The target is a bacterial protein containing a barstar (barnase inhibitor) domain. The site of interest spans strands, neighboring loops and a little helix, and mixes hydrophobic side chains with polar and charged ones.

Target sequence: MKKSQVFNYYENSTGLPQGGDTTFVGVLPCGISDLDGLFDALSSTLSLPEYFGANWNALSDCLRDFHWLKEVIIVLVHEEVPRLPGDDLWEYLDILCECIKDWGGSEEHQFRVMFPEHGRQQISDILD

The binder is a nanobody of 112 residues, with three binding loops, CDR1 to CDR3, on a supporting framework.

Starting sequence: EVQLVESGGGLVQAGGSLRLSCVASGIDISDHDLAWYRQPPGNERDWVATILGEVLFYADSVKGRFTVSRDNAKNTLYLQMNSLEPEDTATYYCWDPNNRIWGQGTLVTVSS

Folding the sequences together gives this model.
Amino acid sequence: MKKSQVFNYYENSTGLPQGGDTTFVGVLPCGISDLDGLFDALSSTLSLPEYFGANWNALSDCLRDFHWLKEVIIVLVHEEVPRLPGDDLWEYLDILCECIKDWGGSEEHQFRVMFPEHGRQQISDILD
Amino acid sequence: EVQLVESGGGLVQAGGSLRLSCVASGIDISDHDLAWYRQPPGNERDWVATILGEVLFYADSVKGRFTVSRDNAKNTLYLQMNSLEPEDTATYYCWDPNNRIWGQGTLVTVSS
């Protein structure tokens, strides 16, 4: 199974979920071009706790925790694939894959990640 | 009162197909997020698939083999299972996270 297949891909805004009582939807905006921008955007988008240390390990821990969110289903929507250098983009995508898998059997939360369809090939080239 | 009733389980050979149904009452499934879970014998319940509006999410282990769909006229959620493997043997449950309601489950046994 290709790693890139753990993500969901959408054509346009009509394929995106809406937030509600059981579903938190965070939208990561276009224009992210470095790690500081990525971590700032993720912190705002997912309401990461004040102790978030803005590094890969801290991100991985937060995405496996979500205790500050009451919603069962957590959806992280990307408006574009972040414009990071290849090693950083790989690390980000790999962490997302691992965290999605870690939530598989839990009733507390489920974690889902969405990218635009036009980003599918780029993600596959990096992860697969 | 919200109720979910699963059906369609049974014994099937590896490589076979089976379609599960989840009939809802007390809610309109067109307005609700719903999920399929499964519990293998002697193991914890595992997530299988979720439908959020028109958006479908699948566990890696079932992607490409299982398909979720709805029939709003029958207020029914379906799980089409193809290319079944012995590891798919489990009791399958429908889940409504809004009301925190499980169905009673339907047993699927995949023989080698």

Residues are numbered sequentially along each chain, not by an antibody scheme. Every structure here is predicted, and every binding outcome is inferred from those predictions rather than measured. Each trial mutates the working design, the best so far. Initially that is the starting sequence, which has no reliable placement on the target.

What does N99T do in the binder's CDR3?

Result: The variant is expected to be a stronger binder and becomes the working design. It now takes a definite position on the target. T99 itself makes no lasting contact, so its contacts do not explain the gain.

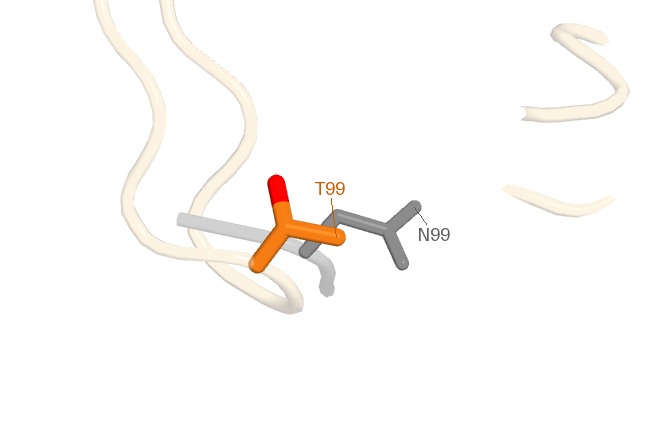
N99T, with the old side chain gray and the new one orange; target residues, blue in close-ups, are too distant to appear. These views use one predicted model apiece and draw its polar contacts as dashes; some don't hold up in repeat predictions, and the text doesn't count them.

What if D33W in CDR1 is paired with L52Q in CDR2?

Result: A far weaker binder is expected, with no reliable placement. Before the mutations, D33 hydrogen-bonds to target T22 and T23, and L52 rests against target P17 and I73. Tryptophan may crowd the threonines, or glutamine may be too polar for the hydrophobic patch.

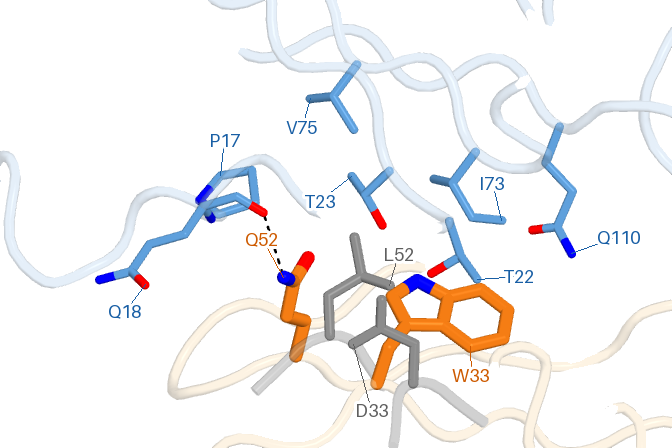
D33W and L52Q, with target P17, T22, T23 and I73.

How do H32N, E54D and P97A, one in each CDR, fare together?

Result: Predicted binding is about the same, so the working design stays. Positions 32 and 54 make no steady contact before or after. Position 97 trades target V72 for I73, one hydrophobic neighbor for another, while binder F57 loses touch with target V75.

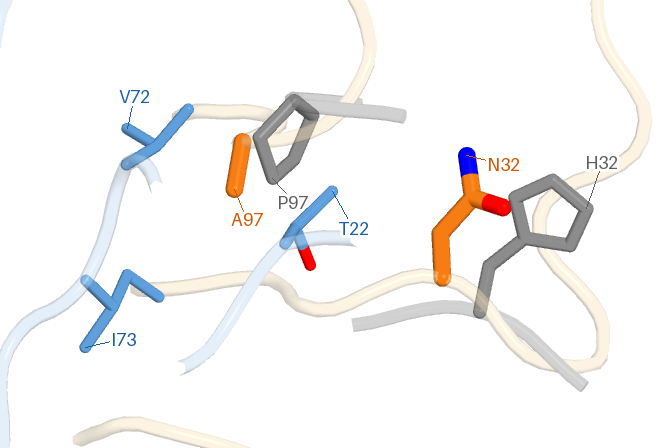
P97A and H32N, with target T22, V72 and I73.

What happens with F57R in CDR2?

Result: This is expected to be a much weaker binder. The F57 ring lies against target N8, V75, R112 and M114, whereas the arginine variant has no settled position. A positive charge probably sits poorly beside R112 and two hydrophobic side chains.

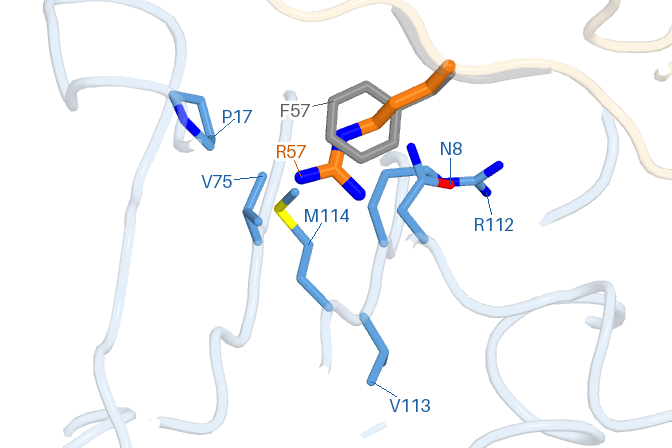
F57R laid onto the earlier pose, with target N8, V75, R112 and M114.

And L56Y, one position earlier?

Result: The prediction is a weaker binder. The backbone hydrogen bond from position 56 to target N8 disappears, as does the contact of binder F57 with target V75. Tyrosine has the same backbone atoms as leucine, so its ring may act indirectly by shifting the loop.

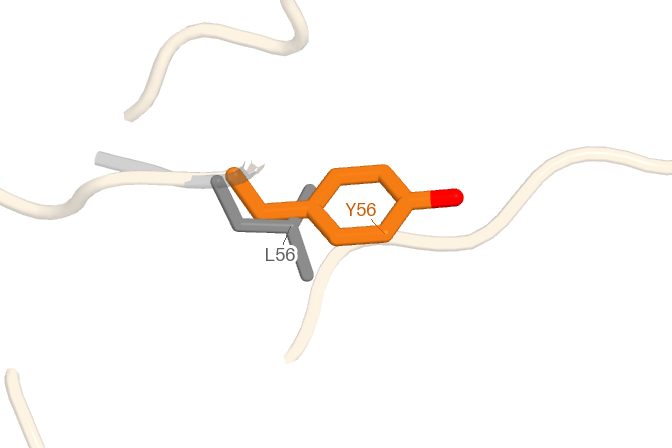
L56Y, with the old binder laid onto the new pose and no target residue near enough to draw.

What does V55N do in the same loop?

Result: It is expected to give a far weaker binder. V55 nestles against target L16 and P17, but with asparagine the nanobody cannot be placed reliably. A polar amide is likely a poor partner for these nonpolar residues.

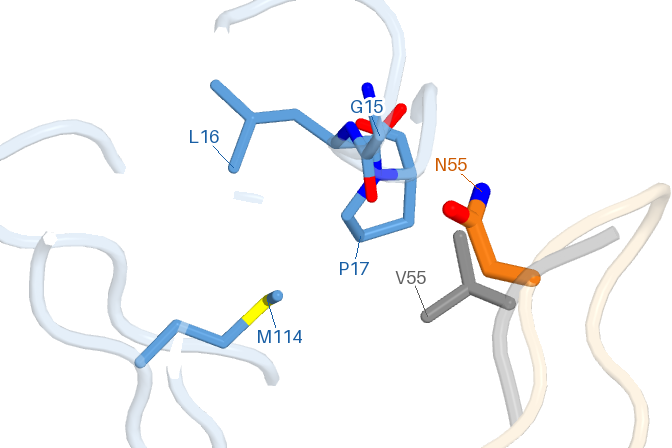
V55N, with target G15, L16, P17 and M114.

What follows from P97V and R100D in CDR3?

Result: Much weaker binding is predicted, with no dependable pose. In the working design, P97 leans on target V72 and R100 only grazes it. One mutation frees the backbone from proline's ring and the other reverses a charge, and this trial cannot separate their effects.

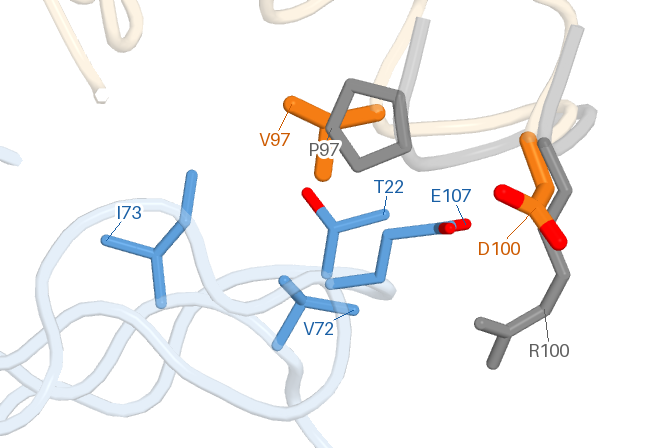
P97V and R100D laid onto the earlier pose, with target T22, V72, I73 and E107.

How does F57S, a small side chain in CDR2, compare?

Result: The variant is expected to be a far weaker binder and has no clear placement. Serine is probably too small and polar to cover the surface formed by target N8, V75, R112 and M114.

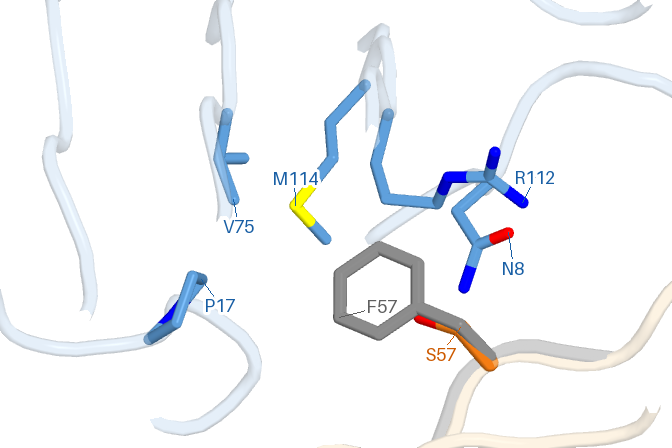
F57S laid onto the earlier pose, with target N8, V75, R112 and M114.

What about D33N in CDR1 with L52T and F57L in CDR2?

Result: A much weaker binder is expected, and its position is uncertain. The mutations remove the charge beside target T22 and T23, shorten the side chain on P17 and I73, and take away the ring beside M114. Any of these could contribute.

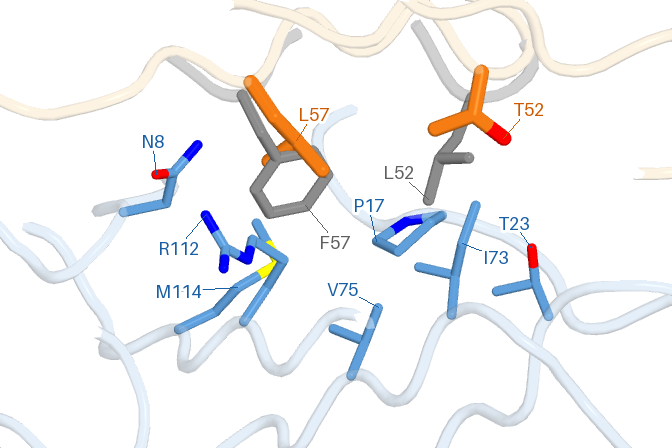
F57L and L52T laid onto the earlier pose, with target P17, I73, V75 and M114.

What if L56Q in CDR2 joins N98D and R100P in CDR3?

Result: Predicted binding is far weaker, and no convincing pose remains. Beforehand, L56 bonds through its backbone to target N8, N98 touches target T22, and R100 brushes target V72. The new charge or proline's rigidity might disturb CDR3, but L56Q could matter too.

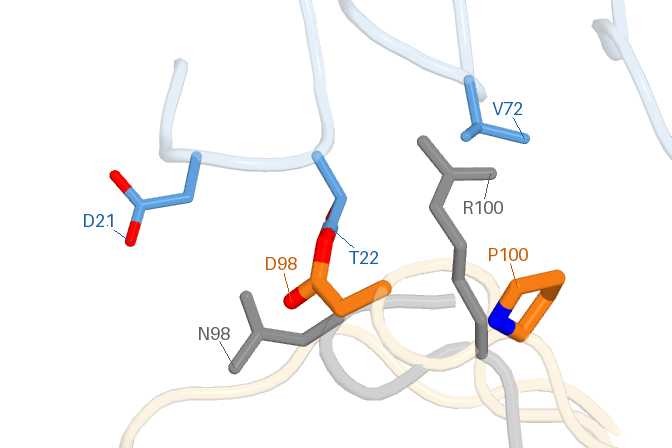
R100P and N98D, with target D21, T22 and V72.

How does F57K in CDR2 fare alongside N98T and R100I in CDR3?

Result: This is expected to be a far weaker binder, without a settled position. Lysine puts a positive charge where the ring meets target R112, recalling F57R. The CDR3 mutations, beside target T22 and V72, may share responsibility.

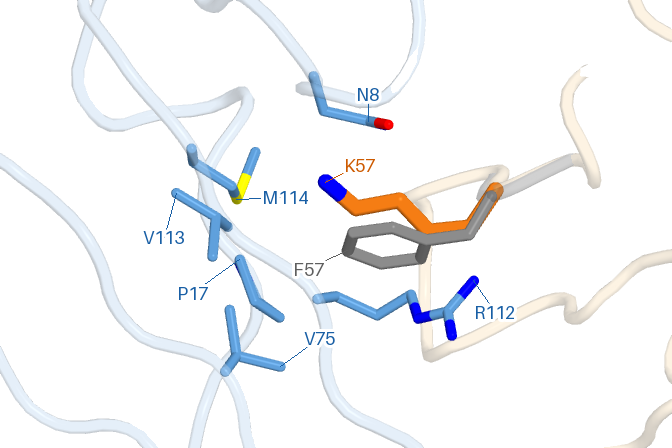
F57K laid onto the earlier pose, with target N8, V75, R112 and M114.

What if both CDR2 replacements are hydrophobic, as in L52F and F57M?

Result: The pair is expected to make a much weaker binder, with no reliable placement. Position 52 gains bulk against target P17 and I73, while position 57 loses its ring. Shape seems to matter as well as hydrophobicity at one or both.

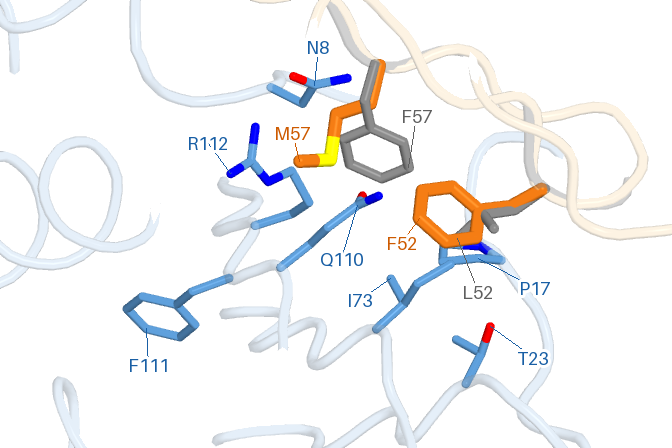
F57M and L52F laid onto the earlier pose, with target N8, P17, I73 and R112.

What comes of E54N in CDR2 with P97V in CDR3?

Result: A far stronger binder is expected, and both mutations enter the working design. V97 reaches target T22, V72 and I73, where proline meets only V72, and position 54 still makes no steady contact. Binder R45 gains a hydrogen bond to the backbone of target G105, while D33 loses its bond to target T23.

Branched valine plausibly fills the patch better, though removing the charge at 54 may also help. The earlier loss with P97V and R100D now points tentatively toward R100D.

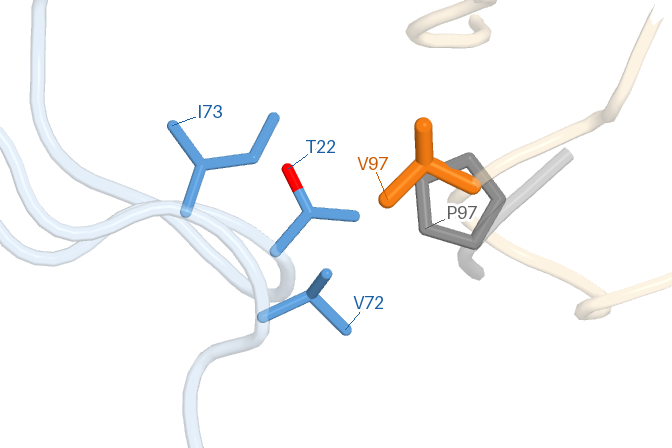
P97V, with target T22, V72 and I73.

What does D28T do in CDR1?

Result: Expected binding is essentially unchanged, and the mutation is not kept. Neither side chain holds a contact with the target.

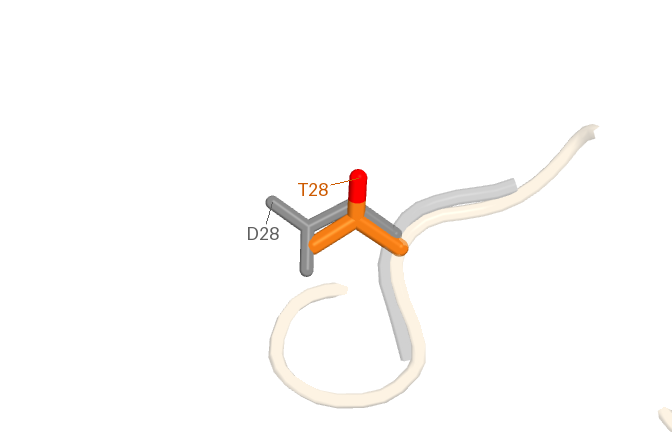
D28T, with no target residue near enough to draw.

What about L52A and F57I in CDR2 with R100Q in CDR3?

Result: The variant is expected to be a much weaker binder, with no clear pose. In the working design, L52 touches target P17, T23 and I73, F57 meets target N8, R112 and M114, and R100 hydrogen-bonds to the backbone of target E107. Smaller side chains may fall short at any of these places.

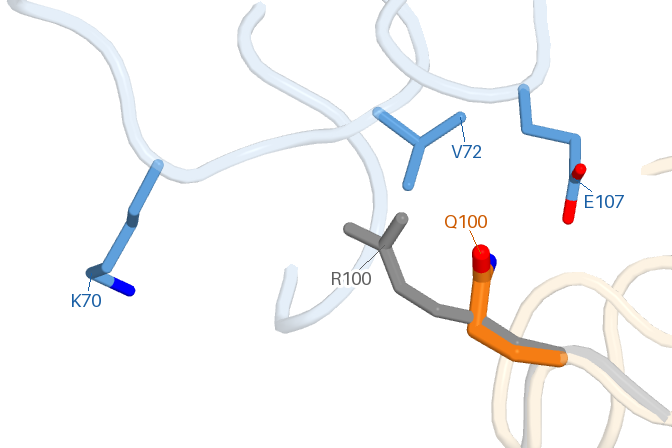
R100Q laid onto the earlier pose, with target K70, V72 and E107.

What does one added hydroxyl do in CDR2, through F57Y?

Result: A far weaker binder is expected. The pose shifts, and the ring leaves target N8, R112 and M114 for L16 and P17. In the framework, Y37 moves its packing from target G105 to Q110, and W47 meets target N8. Binder R45 now rests on target G105 but loses its hydrogen bond there and its salt bridge with target E107. The ring's original seat may not accommodate a hydroxyl.

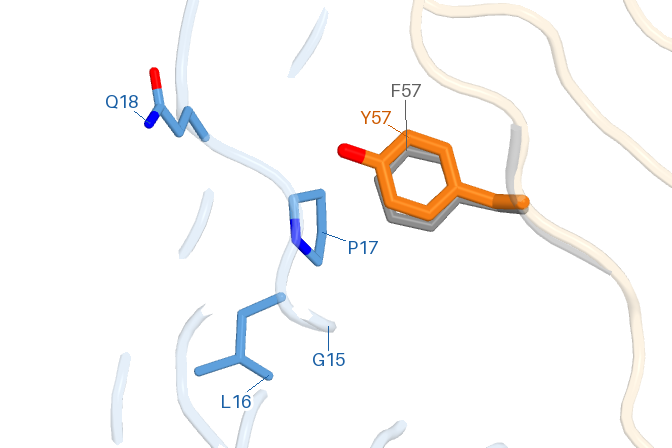
F57Y, with the old binder laid onto the new pose, beside target L16 and P17.

How does L52E fare in CDR2?

Result: Much weaker binding is predicted. Glutamate still touches target T23 and I73 but loses P17. Holding a charge against this largely nonpolar surface probably costs favorable interactions with water.

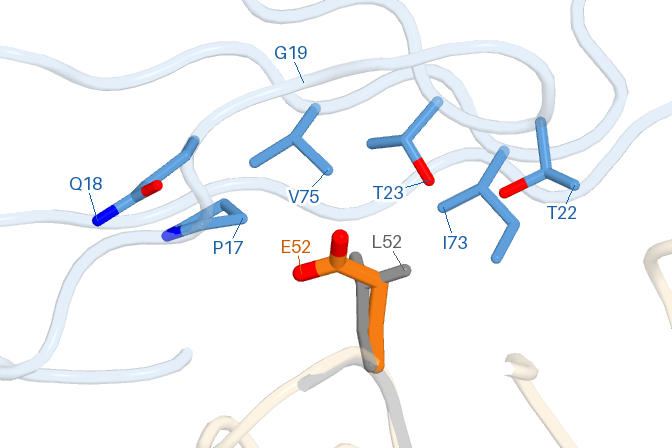
L52E, with target P17, T23 and I73.

What happens when D28T and D31N in CDR1 accompany G53P in CDR2?

Result: This is expected to be a stronger binder, and all three mutations are kept. None of these positions contacts the target steadily, before or after. Binder N54 gains a hydrogen bond to the backbone of target L16, while L52 loses contact with target I73 and V55 with target L16. Proline may reshape or stiffen CDR2, but its effect is not isolated.

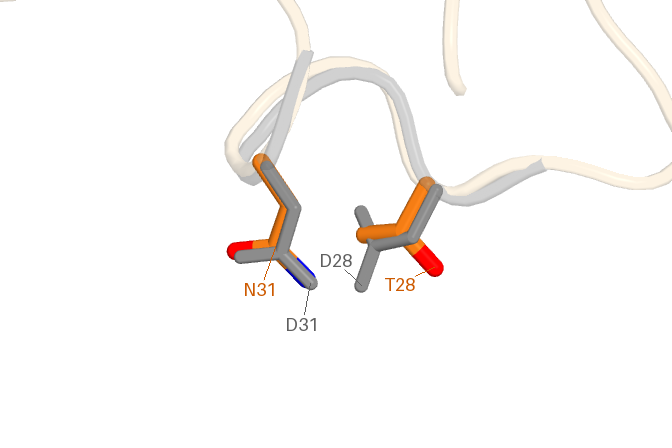
D28T and D31N, with no target residue near enough to draw.

The best design overall carries D28T, D31N, G53P, E54N, P97V and N99T. It is expected to be a far stronger binder than the start, and its interface is predicted with confidence.

Final sequence: EVQLVESGGGLVQAGGSLRLSCVASGITISNHDLAWYRQPPGNERDWVATILPNVLFYADSVKGRFTVSRDNAKNTLYLQMNSLEPEDTATYYCWDVNTRIWGQGTLVTVSS

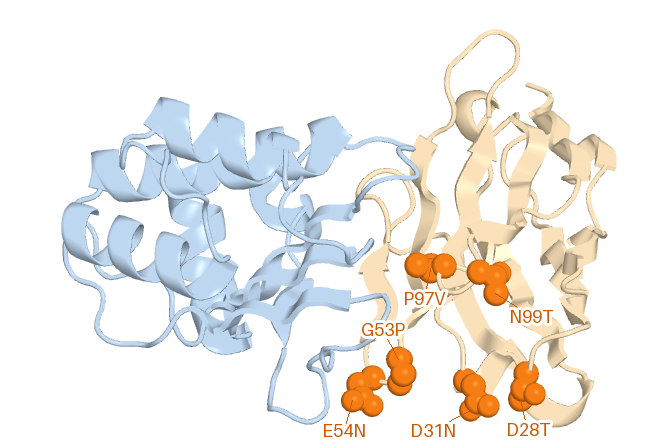
The final complex, with the target pale blue, the binder pale orange and side chains that differ from the start as orange spheres.

What, then, does this target want? In CDR2, the predictions favor phenylalanine at 57 against target N8, V75, R112 and M114, valine at 55 against target P17, and leucine at both 52 and 56, the latter with its backbone bonded to target N8. In CDR3, they favor threonine at 99 and, together with N54, a branched hydrophobic valine at 97 against target T22, V72 and I73.

Polar contacts surround this core: binder D33 bonds to target T22, N54 to the backbone of L16, and R100 to the backbone of E107. None of these three positions is varied alone. Untested positions also line the modelled interface, including binder Y37 and T50 at target Q110, W47 at target R112, and R45, W95 and W102 around target E107.

The predictions disfavor a negative charge at 52, a polar amide at 55, tyrosine at 56 and every replacement tried alone at 57, even the closely related tyrosine. They also suggest caution at D33, N98 and R100, since every combination that changes one of them is expected to be a far weaker binder.